Designing a minibinder against a putative enzyme related to lactoylglutathione lyase

How can a small protein complement a surface that mixes aromatic rings, aliphatic side chains, opposite charges and exposed backbone? Nonpolar groups favour burial, while polar groups need new partners when they lose water. This site, on a putative enzyme related to lactoylglutathione lyase from Oryzihumus leptocrescens, poses that problem to a 65-residue minibinder. The structures and binding effects below, however plausible, are computed rather than measured.

Target sequence: MDLSSCAVATQVAVSDEQRAVAFYEGVLGLTRGPGAHEGSWAYPCGAGTVLHVYVAPAHAGTATGTVARFDVEDVARAVEELSARGVTFERYDVPVATDERGIHDSGYGKVAWFTDPDGNTFALEQV

Starting binder: GPNYRVDEMSRDELRRAARLFLISIGSPVKDITDEVVEALIDDPEGLAVLQEFLDDVERRQAARQ

Co-folded model of the target and the binder:
Amino acid sequence: MDLSSCAVATQVAVSDEQRAVAFYEGVLGLTRGPGAHEGSWAYPCGAGTVLHVYVAPAHAGTATGTVARFDVEDVARAVEELSARGVTFERYDVPVATDERGIHDSGYGKVAWFTDPDGNTFALEQV
Amino acid sequence: GPNYRVDEMSRDELRRAARLFLISIGSPVKDITDEVVEALIDDPEGLAVLQEFLDDVERRQAARQ
């Protein structure tokens, strides 16, 4: 048995189903996949990946790091379009600096971070 | 283009690549301090991990063409 050949999925805790649906579907534009249950559902994403979301108020927004990363072709365009839809992009100064749009450019890749309504942090990365 | 060989990169290039690596694996931004970055690139095992990461970055960039 070899876990390296198994599918794995991200699971993200949110505090309120309706608020999360408004954000993930209404703002981010994700489309819910099959098998949804009250308080637990999934969004199919690129390359066969899946973002699972579940209602657990005690756990929502408690991770200190990025809960998931979207690999995008053009971070600047994605930031512009998502900001126009009301997504909040983080601005950092130290130890990692972003520009006024929230984009960090390392020379090896560009990254921006946004949060969902519970403070779960996502990253957009372009390499 | 960027230099992807850790043994040919300047210290500044190594710092920038190391930060991207830590970002890419999901480290909290507040934890990606100068001390953590310097420790990573001062450690031969850290440089080996960074080289593997840069190989992957190079492959991903080539695939977008």
């Amino acid at each position: 048995m070899d876990l390296s050949s198994c599918a794995v999925a991200t699971q993200v805790a949110v505090s309120d189903e309706q608020r999360a649906v408004a954000f993930y579907e209404g703002v981010l534009g994700l489309t819910r996949g099959p098998g949804a249950h009250e308080g637990s559902w999934a969004y199919p994403c690129g390359a066969g990946t899946v973002l699972h979301v579940y209602v657990a108020p005690a756990h929502a927004g408690t991770a200190t790091g990025t809960v998931a990363r979207f690999d995008v072709e053009d971070v600047a365009r994605a930031v512009e379009e998502l900001s126009a839809r009301g997504v909040t992009f983080e601005r950092y100064d130290v130890p990692v600096a972003t520009d006024e749009r929230g984009i960090h450019d390392s020379g090896y890749g560009k990254v921006a971070w946004f949060t969902d309504p519970d403070g779960n942090t996502f990253a957009l990365e372009q390499v | 283009g960027p230099n992807y060989r850790v043994d040919e990169m300047s210290r500044d290039e190594l710092r920038r690549a190391a930060r991207l690596f830590l970002i890419s694996i999901g480290s909290p931004v507040k934890d990606i301090t100068d001390e953590v970055v310097e420790a990573l690139i001062d450690d031969p095992e850290g440089l080996a991990v960074l080289q593997e990461f840069l190989d992957d970055v190079e492959r991903r960039q080539a695939a977008r063409q």

Every mutation is in the binder. Each design is made from and compared with the baseline, the best design so far, initially the starting binder.

1. Binder Lys30 grazes target Pro95, and binder Arg64 hydrogen-bonds to the backbone of target Val127. Is K30F+R64K likely to strengthen binding? Prediction: No, it probably weakens it greatly. No reliable complex emerges. Lysine keeps the charge but may not reproduce arginine's hydrogen bond, although either mutation could be responsible.

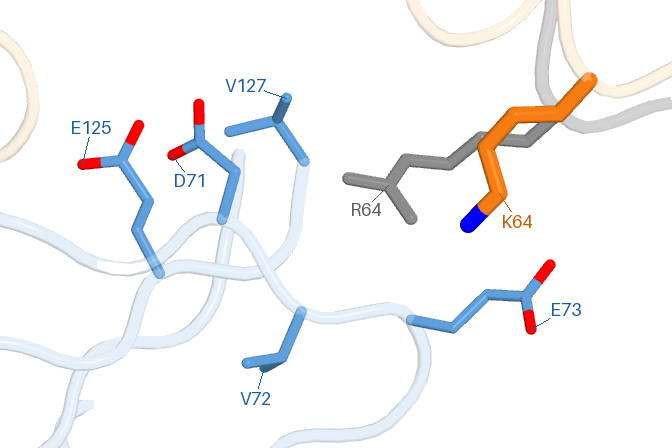
R64K overlaid on the baseline pose, with the old side chain gray, the new one orange, and target residues including Glu125 and Val127 blue. Throughout, dashed lines are the polar contacts of just the one model drawn; the discussion ignores those that don't recur across predictions.

2. In the binder, Glu13 brushes target Tyr108, and Val29 nestles against target Tyr92, Val96 and Trp113. Binder Arg60 forms salt bridges with target Asp71 and Glu125 and, like Arg64, contacts target Val127. Does E13N+V29A+R60P+R64E reduce binding? Prediction: Yes, sharply. The binder's placement becomes uncertain. Proline cannot form those salt bridges and may distort helix 3, one of several possible causes.

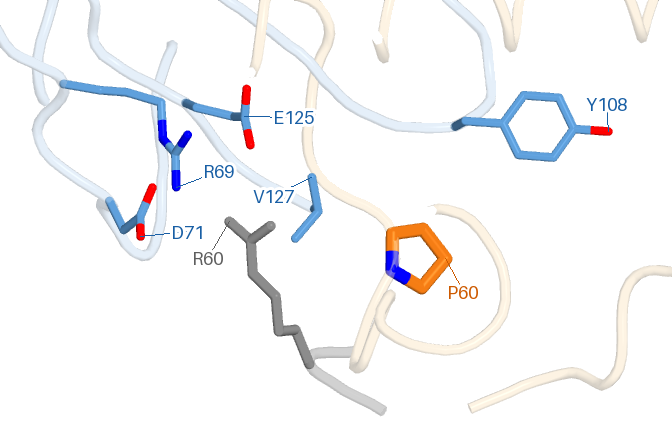
R60P overlaid on the baseline pose, near target Arg69, Asp71 and Glu125.

3. Binder Tyr4 and Ile32 rest against target Tyr108 and Val96, respectively, while binder Gln61 and Arg64 hydrogen-bond to the target backbone. Comment on whether Y4D+I32S+Q61I+R64I favours or disfavours binding. Prediction: It strongly disfavours binding. The new contacts are unresolved, but trading packing groups for polar ones, and hydrogen-bond donors for hydrocarbons, plausibly spoils both kinds of interaction.

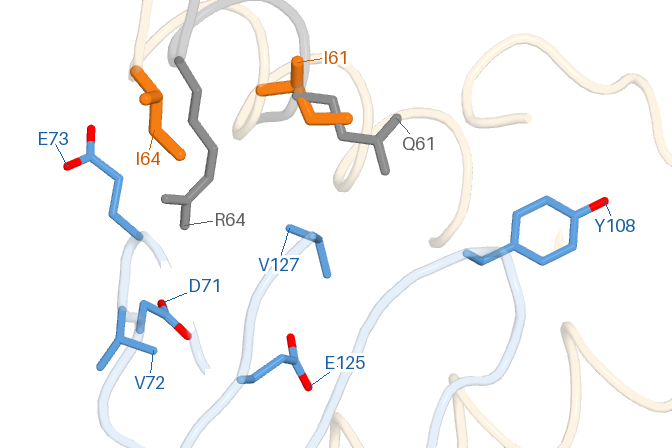
Q61I+R64I overlaid on the baseline pose, near target Tyr108 and Val127.

4. Binder Lys30 skims target Pro95, and binder Leu54, in helix 3, leans on target Tyr108. Rate K30Y+L54I: helps, hurts, or neutral? Prediction: Hurts badly. No dependable arrangement is found. Isoleucine branches nearer the backbone and might fit less well, but the original contacts hardly explain so large a loss.

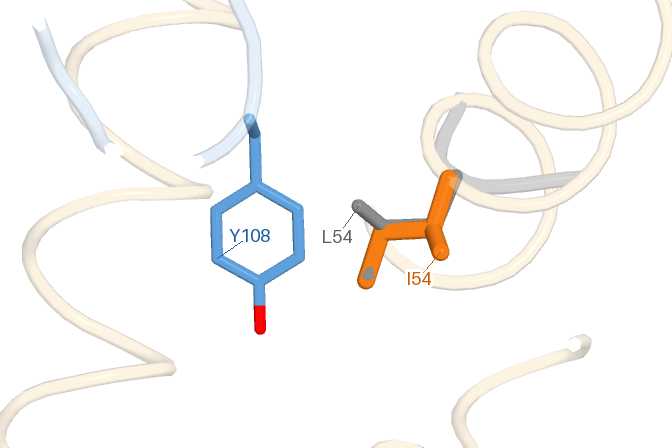
L54I overlaid on the baseline pose, beside target Tyr108.

5. Binder Glu13 grazes target Tyr108, and binder Arg16 hydrogen-bonds to the backbone of target Ser106. In the binder's loop, Pro28 meets target Thr64 and Gly65, and Ile32 meets target Val96. Does E13Y+R16K+P28V+I32V gain or lose affinity against the baseline? Prediction: It loses much affinity. The complex is poorly defined. Shorter side chains at 16 and 32 may no longer reach their partners.

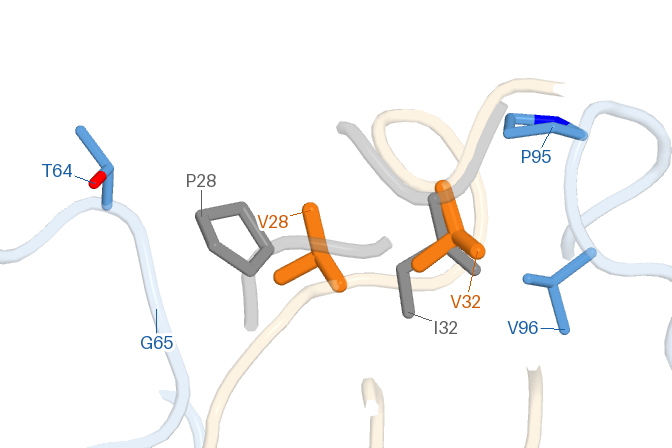
P28V+I32V overlaid on the baseline pose, near target Thr64, Gly65 and Val96.

6. Binder Tyr4 and Ala17 contact target Tyr108, binder Lys30 brushes target Pro95, and binder Arg64 hydrogen-bonds to target Val127. Is Y4F+A17Q+K30R+R64F likely to strengthen binding? Prediction: No, it probably weakens it severely. Without a trustworthy structure, crowding by glutamine and phenylalanine's lack of a side-chain donor remain guesses.

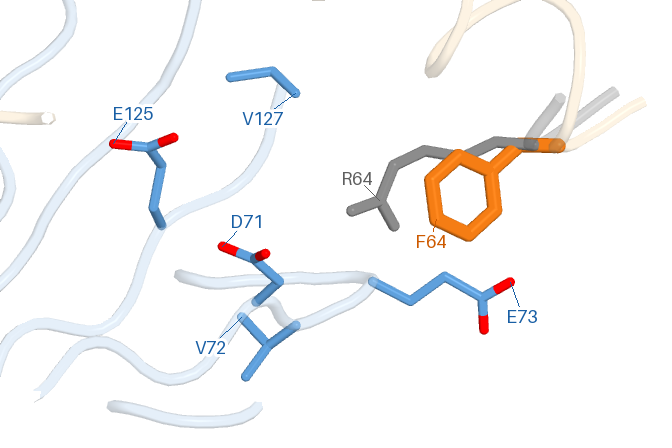
R64F overlaid on the baseline pose, near target Glu73 and Val127.

7. Binder Ala17 and Leu20, both in helix 1, lie against target Tyr108. Does A17K+L20T reduce binding? Prediction: Yes, greatly. The new contacts cannot be assigned confidently. A long charged side chain and a small polar one probably make poorer company for the aromatic ring.

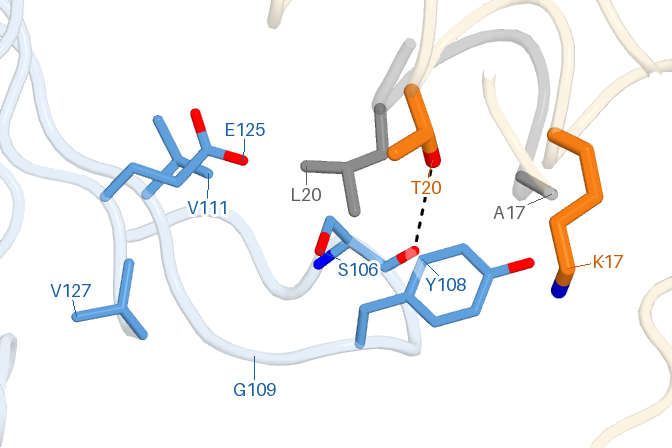
A17K+L20T near target Ser106, Tyr108 and Val111.

8. Binder Leu20 touches target Tyr108, while binder Val29 sits against target Tyr92, Val96 and Trp113. Does L20F+V29R favour or disfavour binding? Prediction: It heavily disfavours binding. No convincing bound arrangement appears. Arginine may be too long and charged for valine's nonpolar surroundings, though this design cannot separate the two mutations.

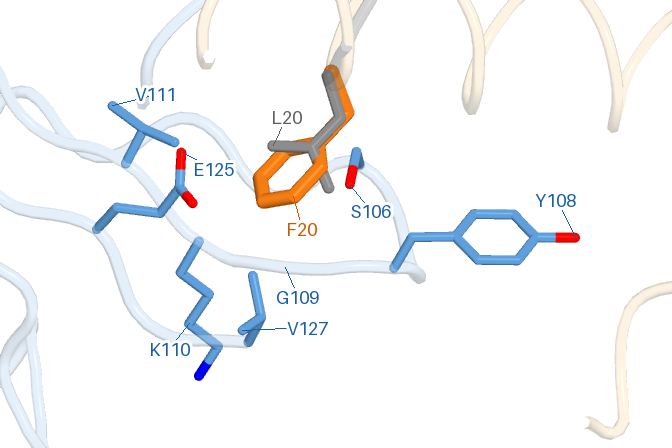
L20F overlaid on the baseline pose, near target Tyr108, Val111 and Val127.

9. Binder Arg19 hydrogen-bonds to the backbone of target Pro95, and binder Val29 occupies the neighbouring hydrophobic patch. Rate R19E+V29R: helps, hurts, or neutral? Prediction: Hurts greatly. The docking is uncertain. Glutamate cannot donate that hydrogen bond, and burying a charge at 29 is probably costly.

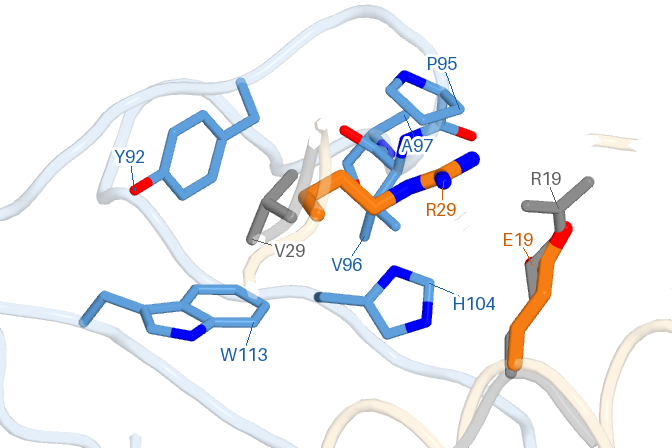
R19E+V29R overlaid on the baseline pose, near target Tyr92, Pro95 and Trp113.

10. Binder Gly1 and Asp7, in the opening loop, make no lasting target contact. Explain whether G1S+D7N gains or loses affinity. Prediction: Neither; affinity is roughly conserved, and the baseline stays. The replacements do not engage the target either, which probably explains their tolerance. Binder Arg19 loses its hydrogen bond to target Pro95 at little apparent cost.

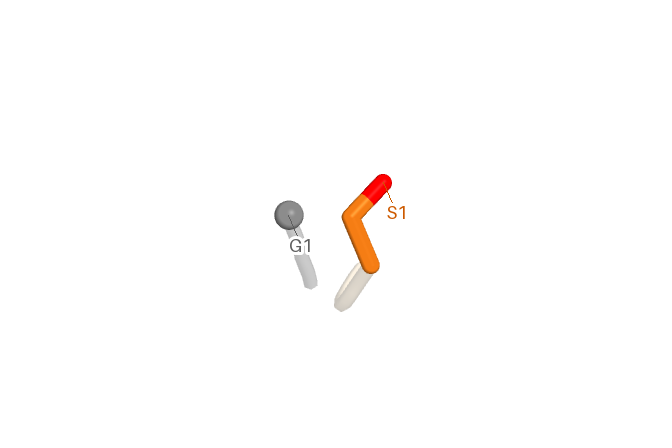
G1S, with no target residue near enough to draw.

11. Binder Val29 contacts target Tyr92, Val96 and Trp113, whereas binder Val37, in helix 2, has no regular target partner. Is V29R+V37I likely to strengthen binding? Prediction: No, it probably weakens it drastically. No reliable complex is modelled. Recurring losses cast suspicion on V29R, although it is not tested alone.

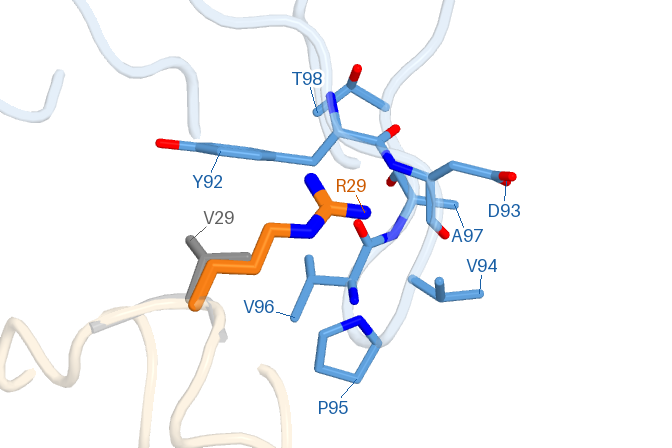
V29R overlaid on the baseline pose, near target Tyr92, Pro95 and Val96.

12. Binder Ile23 fits against target His104, Val111 and Trp113, and binder Ile32 against target Val96. Binder Arg16 hydrogen-bonds to target Ser106, while binder Gly26 pairs backbones with target Thr66. Does R16N+I23S+G26N+I32M reduce binding? Prediction: Yes, steeply. The interface is unresolved. Serine may leave hydrophobic surface uncovered, and replacing glycine could strain the loop.

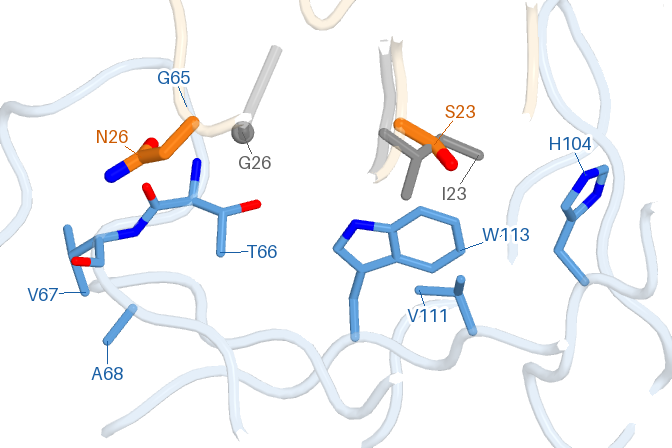
I23S+G26N overlaid on the baseline pose, near target Thr66, His104 and Trp113.

13. Binder Ile23 meets target His104, Val111 and Trp113, and binder Thr33 only skims target Pro95. Comment on whether I23Y+T33I favours or disfavours binding. Prediction: It strongly disfavours binding. The binder cannot be placed with confidence. Tyrosine may be too bulky here, though T33I could also contribute.

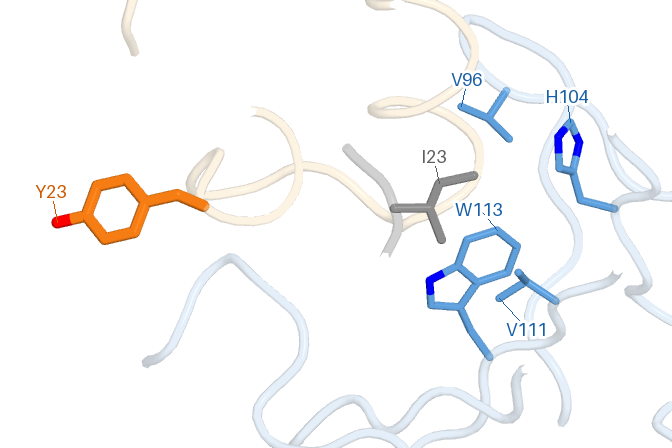
I23Y overlaid on the baseline pose, near target His104, Val111 and Trp113.

14. Binder Arg19 hydrogen-bonds to the backbone of target Pro95, and binder Leu20 rests on target Tyr108. Rate R19M+L20F: helps, hurts, or neutral? Prediction: Helps, and this becomes the baseline. Binder Met19 lies against target Pro95 and Val96, while binder Phe20 reaches target Ser106, Tyr108, Gly109, Val111, Glu125 and Val127. Elsewhere, target Tyr108 gains a hydrogen bond with the backbone of binder Glu13 but loses binder Pro2 and Asn3. Broader packing probably explains the gain, though neither mutation earns sole credit. The result also points to V29R as the trouble in design 8.

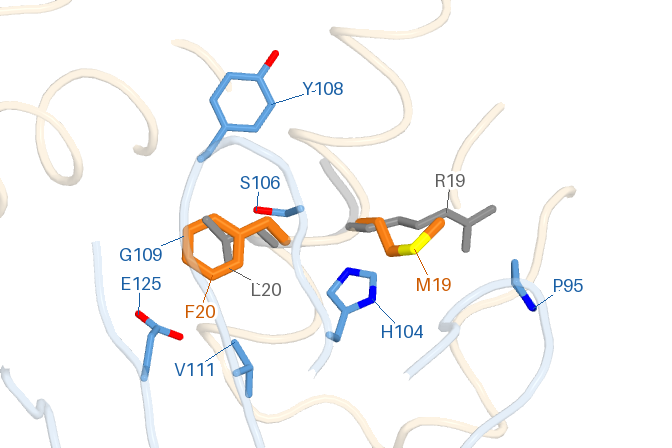
R19M+L20F near target Pro95, Tyr108 and Val111.

15. Binder Ser10 and Leu22 lack steady target contacts, the backbone of binder Glu13 hydrogen-bonds to target Tyr108, and binder Pro28 touches target Thr64 and Gly65. Does S10T+E13S+L22F+P28A gain or lose affinity? Prediction: It gains affinity, and all four mutations join the baseline. In the binder, Ser13 keeps the backbone bond, Ala28 retains only target Thr64, and Thr10 and Phe22 gain no target partners. These contacts do not explain the improvement.

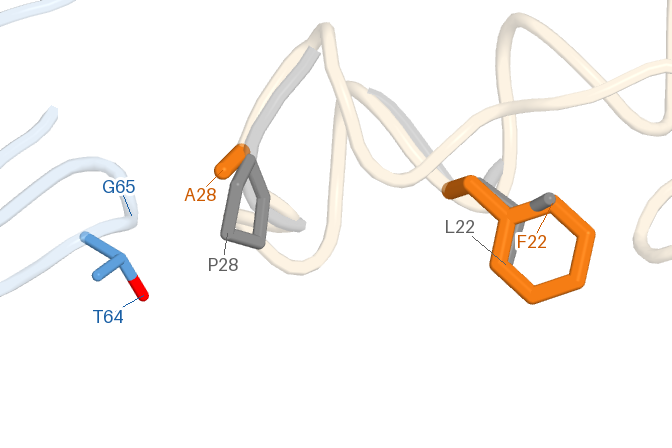
L22F+P28A, with target Thr64 and Gly65.

16. Binder Ala17 and Leu54 contact target Tyr108. Binder Ser27 grazes target Gly65 and Thr66, and binder Asp34 brushes target Pro95. Is A17V+S27L+D34N+L54Q likely to strengthen binding? Prediction: No, it probably weakens it greatly, so the baseline stands. Binder Val17 and Gln54 still touch target Tyr108, the glutamine adding a hydrogen bond. Binder Asn34 settles against target Pro95, and binder Leu27 has no steady contact. However, binder Tyr4 and Ser13 lose target Tyr108, and binder Phe20 loses target Gly109. A disturbed fit around that loop may outweigh the additions.

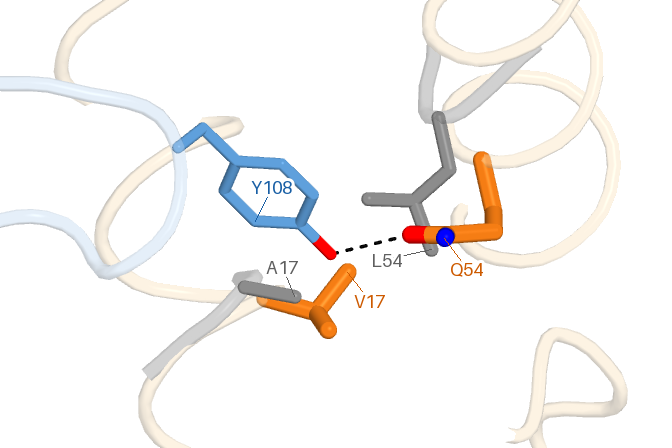
A17V+L54Q beside target Tyr108.

The best overall is design 15, which carries S10T+E13S+R19M+L20F+L22F+P28A. It has a confidently modelled interface and is predicted to bind far better than the starting binder.

Final binder: GPNYRVDEMTRDSLRRAAMFFFISIGSAVKDITDEVVEALIDDPEGLAVLQEFLDDVERRQAARQ

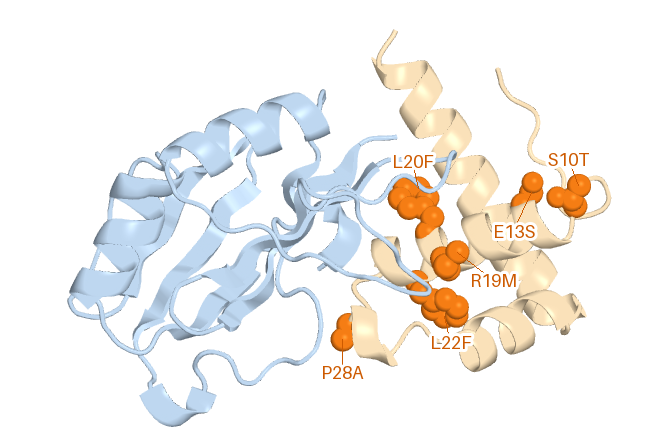
The final complex, with the target pale blue, the binder pale orange and side chains that differ from the start as orange spheres.

What does this target want? The predictions favour a hydrophobic face on binder helix 1: Met19 against target Pro95 and Val96, aromatic Phe20 among target Tyr108, Val111 and Val127, and aliphatic Ile23 against target His104 and Trp113. Binder Val29 and Ile32 extend this surface from the loop, while binder Tyr4, Met9, Ala17 and Leu54 surround target Tyr108.

The favoured designs also keep their polar contacts. Binder Ser24 hydrogen-bonds to target Arg69 and Glu125, binder Gly26 pairs with the backbone of target Thr66, and positively charged binder Arg60 bridges target Asp71 and Glu125. Binder Gln61 and Arg64 hydrogen-bond to the target backbone.

The predictions argue against arginine at binder position 29, serine or tyrosine at 23, larger residues at 17, and replacing Leu54, Ile32, Arg60 or Arg64. Each warning is an inference, because these mutations always come in combination with others.